Target, a Streptomyces protein of peptidase inhibitor family I36: MTSIKIRTFAVALATIGATTLTASSAQAAQQGYDCDTGYVCFYSGPNGTGTRCAWLVDDPDWQGGNIQCNAFSVPRSIYNMGVAGYPDHIAYYQETDYVNRKGCTAPGQYGNLAGTYSIRSHKWHRSC

Starting antibody Fv: VH: EVQLQQSGAELVKPGASVKLSCTASGFTITDAFMHWVKQRPEQGLEWIGRIYPRSGFTKYDPKFQGKATITADTSSNSAYLQLSSLTSEDTAVYYCSRETRSEFLAYWGQGTLVTVSA VL: DIQMTQSPSSLSASLGGKVTITCKASQDIDLFLAWYQHKPGKGPRLLIHYADLLAPGIPSRFSGSGSGRDYSFSISNLEPEDIATYYCLQHDSGSTFGGGTKLEIK

Computed backbone of the complex, before any changes:
């Protein structure tokens, strides 16, 4: 079926630092994504739509008691805003406790997921 | 400032249980994992287990399955370690520590001495 | 579960010298390895995390390297305060300490 491409946003070099951050946020927001710096965000719908769940840290079980969000098992899109920290790549897994890796995103990447499998955990990595 | 304040020393008899506490300040434990580590001078450091307080998910070293129970109370910003069926092998200093994305066990509580004596 | 084999169990070295300690994991741990210093009466001190990243406030004479299953830790320009026991810790799946290395300075 149609592959979903993870996009690394490209920001033209600018003389003003606010331009690069604003351009990055505006590009993602214009495409429907909203995710705070330092977080990884998963969305129940494509293109950053639907219910958003956001994490600062690893989560070994998305379906465990979630104070903020346990809203969905089949995410349709992702935005990795881990740009202000390290490790900054996100691997996501079909089973709890980081078993059966289904994909990985670099910092700043956003895009649609296949939507054909559940995700139960994610973990920050140094690289994909 | 991140701090982990542990409960005081315990003197307990074999066969009893004990529950140790670790209260966090400077962060909310639902933003982290909380770990427990056993230290005996001649046997080194041993990882007991961890809890993710946001979900209650726990993982233990197999050696502590059935011995240790890790819980958390988000309203008091505290993690707990319960040790059951105490023996002399449980005499140790027990530490709590924090894991976040960027820092793995960088902050430690002051330690709690548990002494198991007849 | 993941086993960690740390070598050597003890070593002795001269001030100003260099030592190297190794840890081998029973499976690939993908850089999820930390190194700790432990002194009697104190809590452990994080030196290196994610295999080779120096923790804040730690001098650059401490270093780490490795990948996969095989990791190394070195202290150069040894100082008297480096007398301690050193541990590796994997944190890929659960966590597992190595057996420790007692460092003496003669």
């Amino acid at each position: 079926m149609t592959s979903i491409k993870i996009r690394t946003f490209a920001v033209a070099l600018a003389t003003i630092g606010a331009t690069t951050l604003t351009a990055s946020s505006a590009q993602a927001a214009q495409q429907g994504y909203d995710c705070d710096t330092g977080y990884v965000c998963f969305y129940s719908g494509p293109n950053g739509t639907g219910t958003r769940c956001a994490w600062l840290v690893d989560d070994p079980d998305w379906q465990g008691g979630n104070i903020q969000c346990n809203a969905f098992s089949v995410p349709r899109s992702i935005y990795n805003m881990g740009v202000a920290g390290y490790p900054d790549h996100i691997a996501y897994y079909q089973e709890t406790d980081y078993v059966n890796r289904k994909g990985c995103t670099a910092p700043g990447q956003y895009g649609n997921l296949a939507g054909t499998y559940s995700i139960r955990s994610h973990k920050w990595h140094r690289s994909c | 400032e991140v701090q982990l304040q542990q409960s005081g020393a315990e003197l307990v008899k074999p066969g009893a249980s004990v529950k140790l506490s670790c209260t966090a300040s400077g962060f909310t434990i639902t933003d982290a994992f909380m770990h427990w580590v056993k230290q005996r001078p001649e046997q080194g450091l041993e990882w007991i287990g961890r809890i993710y307080p946001r979900s209650g998910f726990t993982k233990y070293d197999p050696k502590f399955q059935g011995k240790a129970t890790i819980t958390a109370d988000t309203s008091s910003n505290s993690a707990y370690l319960q040790l059951s069926s105490l023996t002399s092998e449980d005499t140790a200093v027990y530490y709590c520590s924090r894991e976040t994305r960027s820092e793995f066990l960088a902050y430690w509580g002051q330690g709690t001495l548990v002494t198991v004596s007849a | 579960d993941i086993q960690m084999t740390q070598s050597p169990s003890s070593l002795s070295a001269s001030l100003g010298g260099k030592v190297t300690i190794t840890c081998k994991a029973s499976q690939d741990i993908d850089l999820f390895l930390a190194w700790y210093q432990h002194k009697p009466g104190k809590g452990p001190r994080l030196l290196i995390h994610y295999a080779d990243l120096l923790a804040p406030g730690i001098p650059s004479r401490f270093s780490g390297s490795g990948s996969g299953r095989d990791y190394s830790f070195s202290i150069s320009n040894l100082e008297p305060e480096d007398i301690a026991t050193y541990y590796c810790l994997q944190h890929d799946s659960g966590s597992t300490f190595g057996g420790g290395t007692k460092l003496e300075i003669k």

The site is mostly loops, including the acidic stretch D58–D61, nearby D97, P87 and the segment K123–R126. Binder residues carry H: (heavy) or L: (light), numbered sequentially along each chain; target residues have no prefix. All structures and outcomes are computed, with none measured experimentally.

## Design 1

Problem: How does Y to M at position H:52 compare with the parent in predicted binding?

Solution: Roughly level, so the parent stays. Methionine keeps tyrosine's contacts with D59 and P60 but loses V57, and H:S55 loses its backbone hydrogen bond to G65.

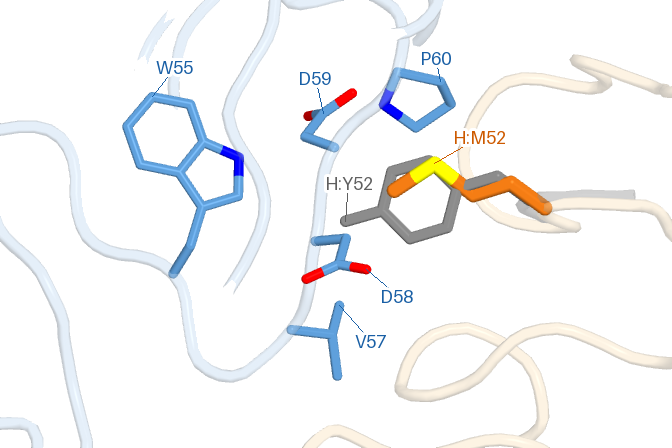
Y to M at H:52 near V57–P60, with the old side chain gray, the new orange and target residues blue. Here and below, any dashes link polar atoms that lie close in one sampled model; the text goes by what most predictions agree on, which may be fewer bonds.

## Design 2

Problem: Would Y to M at position L:50 be a gain or a loss?

Solution: A predicted gain, making this the parent. Both residues lie against P87 and R126 and hydrogen-bond to R126 through the backbone, while H:R101 loses its bond to G38. These contacts leave the gain unexplained.

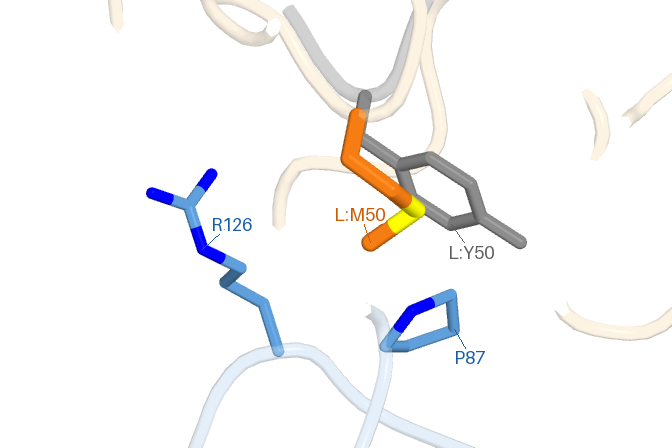
Y to M at L:50, with P87 and R126.

## Design 3

Problem: What's the verdict on F to Y at H:33 with R to N at H:101?

Solution: Unfavourable, with weaker predicted binding. H:Y33 hydrogen-bonds to the D58 backbone but leaves P60. The shorter H:N101 trades arginine's contacts around G82–P87 for G38 and L56, and the H:K59–D97 salt bridge disappears. Either substitution could be responsible.

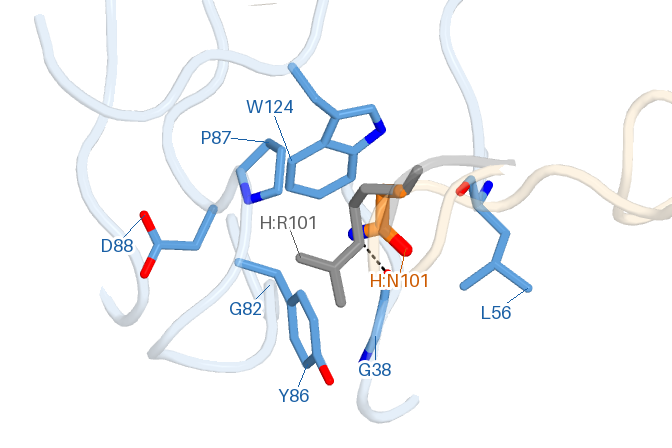
R to N at H:101, with G38, L56, G82, P87 and W124.

## Design 4

Problem: How does F to Y at H:57 with F to P at H:104 stack up?

Solution: Ahead in predicted binding, so both carry forward. H:Y57 still rests against P60 and D61, though not D97 in this model. Neither residue at H:104 touches the target steadily. Proline may stiffen that loop, but neither substitution can be credited alone.

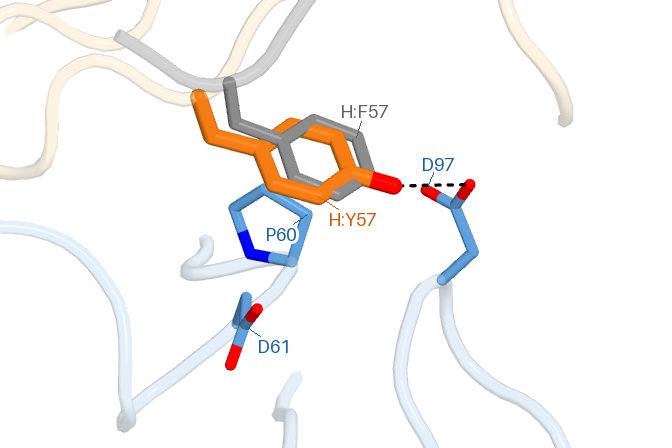
F to Y at H:57, with P60, D61 and D97.

## Design 5

Problem: Would L to Q at L:53 help or hurt?

Solution: Neither, by prediction, and the parent stays. Glutamine keeps leucine's contact with Y86 but drops R126. New contacts from L:M50 to Y86 and L:D92 to K123 may compensate.

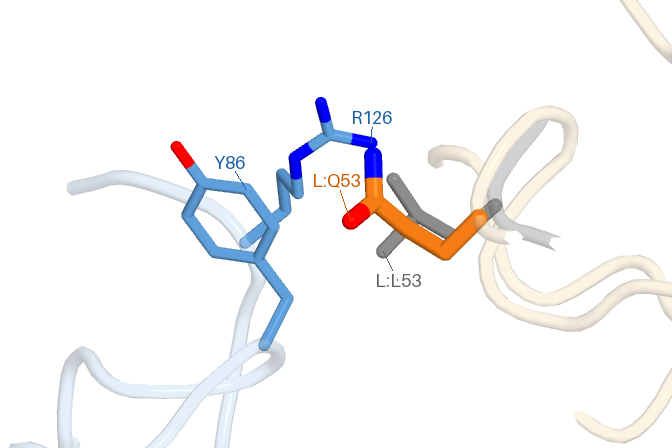
L to Q at L:53, with Y86 and R126.

## Design 6

Problem: What's the verdict on Y to H at H:52?

Solution: Favourable: predicted binding improves, and this becomes the parent. Histidine gives up V57, keeps D59 and P60, and hydrogen-bonds to the D58 backbone, while H:S55 reaches D61. A compact polar ring seems to suit this acidic loop.

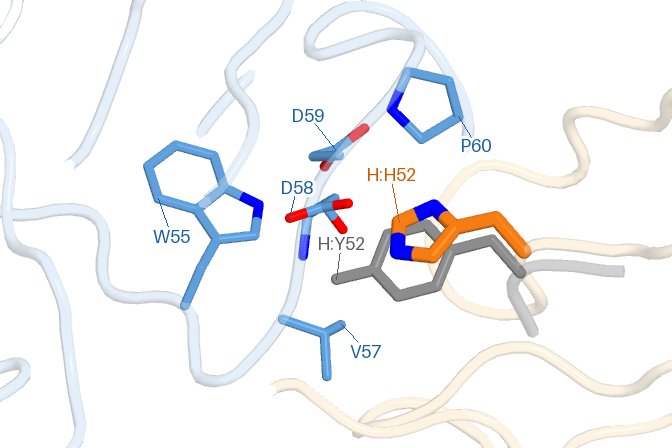
Y to H at H:52, with V57–P60.

## Design 7

Problem: How does H to V at H:52 with L to G at L:53 compare?

Solution: Far behind in predicted binding. Valine touches only P60, losing D59 and the D58 bond. Glycine leaves R126 and only grazes Y86, and the H:K59–D97 salt bridge goes. Shrinking both side chains probably removes too much contact.

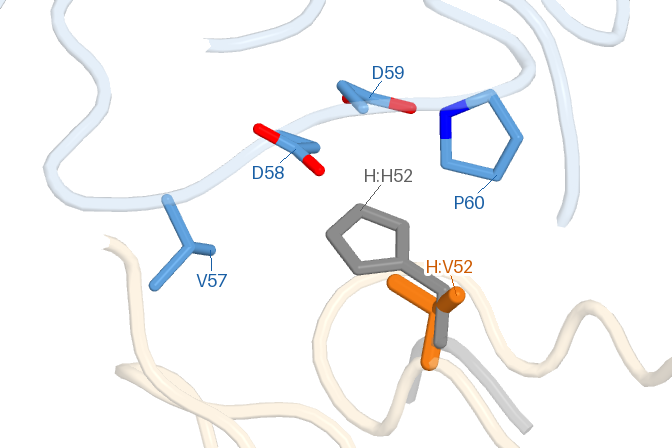
H to V at H:52, with V57–P60.

## Design 8

Problem: Would R to D at H:54 with Y to H at H:57 be a gain or a loss?

Solution: A predicted loss. H:R54 hydrogen-bonds to the A54 backbone and lies along W55 and I67; aspartate loses these and puts negative charge near D59. H:57 touches P60, D61 and D97 either way, so the aspartate is the likelier cause.

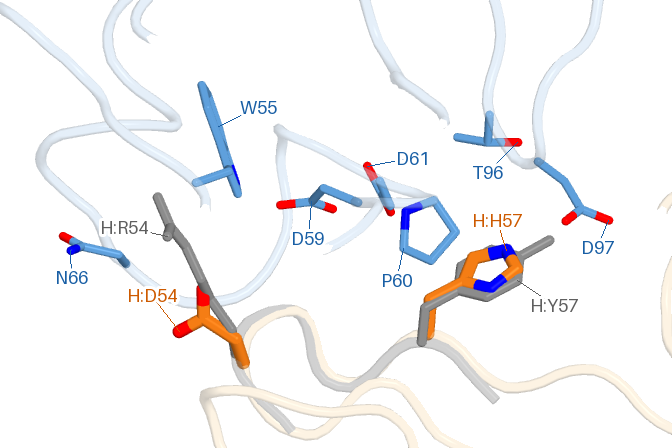
R to D at H:54 and Y to H at H:57, with W55, D59–D61 and D97.

## Design 9

Problem: What's the verdict on S to D at H:102?

Solution: Neutral. Predicted binding is about unchanged, and the parent stays. Serine skims Y86 and P87, and aspartate skims A84–Y86, suggesting a peripheral position.

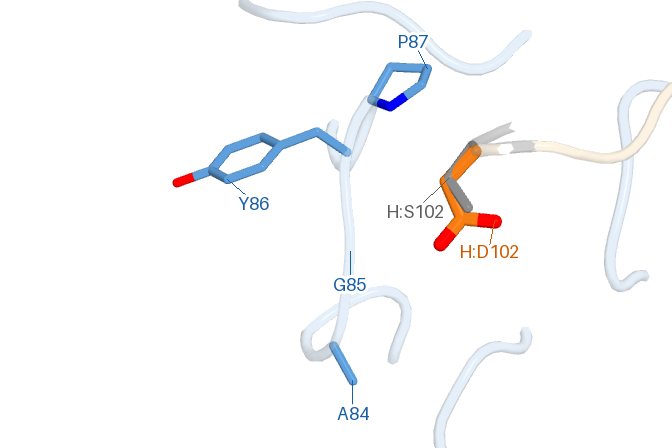
S to D at H:102, with A84–P87.

## Design 10

Problem: How does E to Q at H:99 with L to I at L:53 stack up?

Solution: Roughly level in the prediction, so neither is kept. Glutamine removes a negative charge beside D58 but makes little contact. Isoleucine meets Y86 and R126 as leucine does. Even with a new L:D92–K123 salt bridge, no net benefit appears.

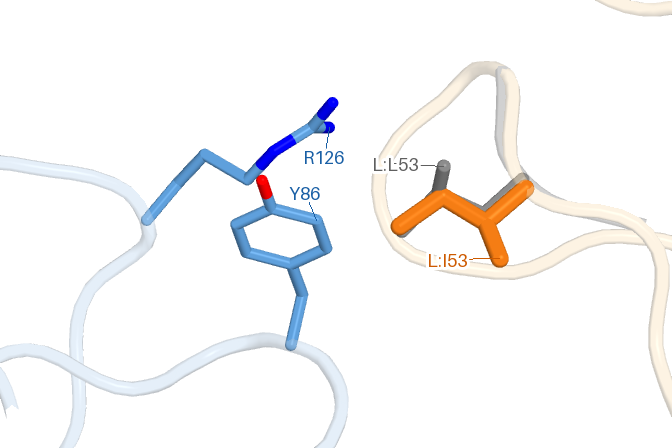
L to I at L:53, with Y86 and R126.

## Design 11

Problem: Would H to Y at H:52 with M to Y at L:50 help or hurt?

Solution: A large predicted loss. H:Y52 regains V57 but forfeits the D58 bond, and H:R54 leaves I67. The L:50 contacts are unchanged. The result agrees with designs 2 and 6, which these substitutions reverse.

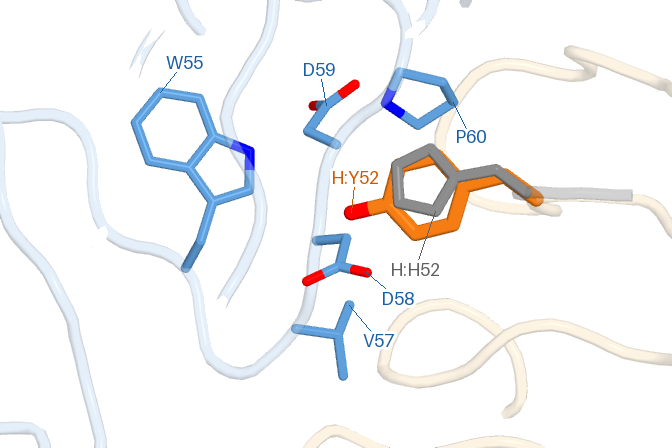
H to Y at H:52, with V57–P60.

## Design 12

Problem: What's the verdict on R to Q at H:101 with S to T at H:102?

Solution: Unfavourable, with weaker computed binding. Glutamine keeps W124 and bonds to the G85 and P87 backbones, but loses G82 and the packing against P87. Threonine settles against G85. Arginine's reach may be missed, though the substitutions are not separated.

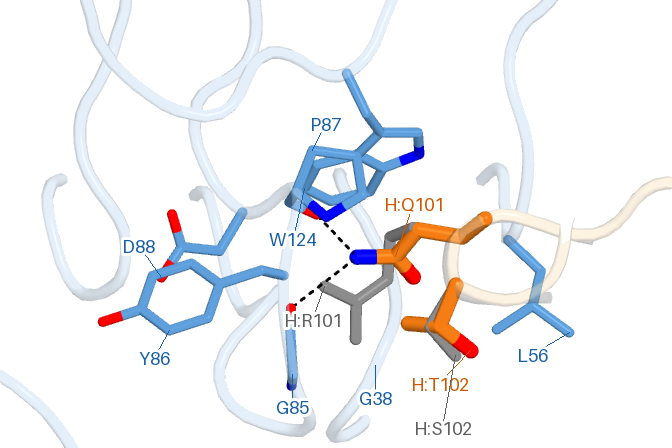
R to Q at H:101 and S to T at H:102, with G85–P87 and W124.

## Design 13

Problem: How does F to Y at H:33 with R to E at H:54 compare?

Solution: Far behind in predicted binding. H:Y33 loses V57 and hydrogen-bonds to Y98. H:E54 abandons A54 and W55 for backbone bonds to G65 and N66. Swapping positive for negative charge near an acidic loop plausibly hurts, but the tyrosine may contribute.

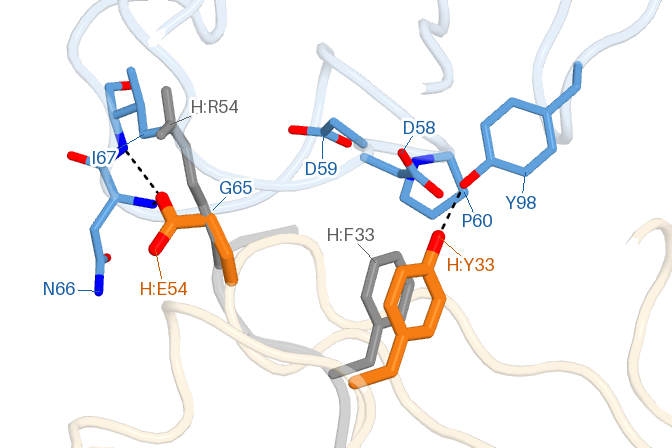
R to E at H:54 and F to Y at H:33, with D58–P60, G65–I67 and Y98.

## Design 14

Problem: Would H to F at H:52 be a gain or a loss?

Solution: A predicted loss. Phenylalanine covers V57, D59 and P60, but its ring cannot hydrogen-bond to D58, and H:S55 leaves D61. Histidine's advantage therefore seems to lie in its polar contact.

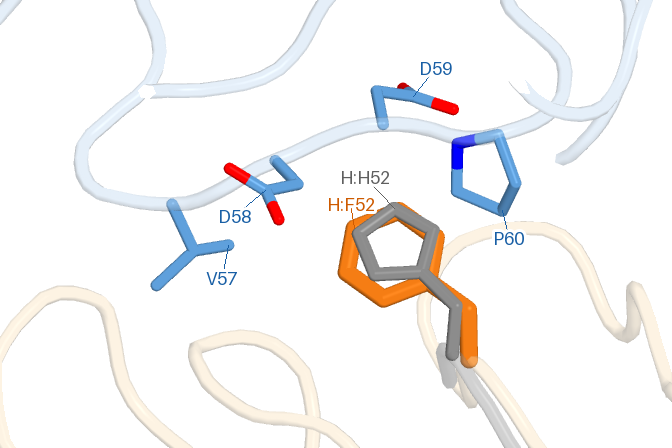
H to F at H:52, with V57–P60.

## The final design

Design 6 is best overall, with far better predicted binding than the start and a confidently modelled interface. It carries L:M50, H:Y57, H:P104 and H:H52.

Final sequence: VH: EVQLQQSGAELVKPGASVKLSCTASGFTITDAFMHWVKQRPEQGLEWIGRIHPRSGYTKYDPKFQGKATITADTSSNSAYLQLSSLTSEDTAVYYCSRETRSEPLAYWGQGTLVTVSA VL: DIQMTQSPSSLSASLGGKVTITCKASQDIDLFLAWYQHKPGKGPRLLIHMADLLAPGIPSRFSGSGSGRDYSFSISNLEPEDIATYYCLQHDSGSTFGGGTKLEIK

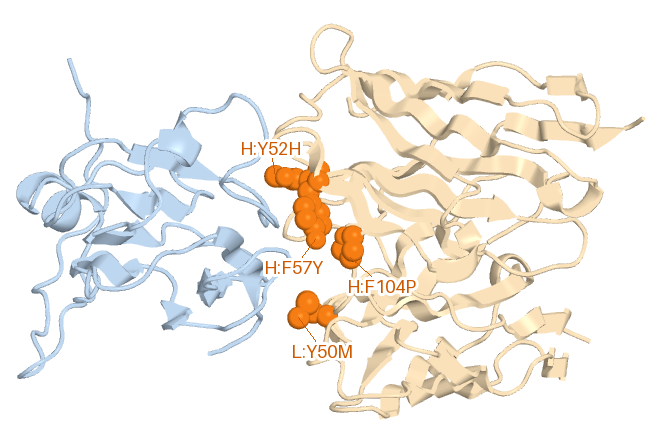
The final complex, target pale blue and binder pale orange, with side chains that differ from the start as orange spheres.

Against V57–D61, the predictions favour histidine at H:52, bonding to the D58 backbone, flanked by aromatic H:F33 and H:Y57. They favour methionine over tyrosine at L:50, beside P87 and R126, and keeping arginines at H:54 (by W55 and I67) and H:101 (by G82, P87 and W124). The tyrosine at H:57 and proline at H:104 are supported only as a pair. The modelled interface also holds the H:K59–D97 and L:D52–R126 salt bridges, whose binder residues are never varied.

H:102 and L:53 appear to tolerate modest changes. The predictions disfavour Y, F or M at H:52 relative to histidine. On the evidence of paired substitutions, they also argue against acids at H:54, shorter side chains at H:101, tyrosine at H:33, and shrinking H:52 and L:53 together.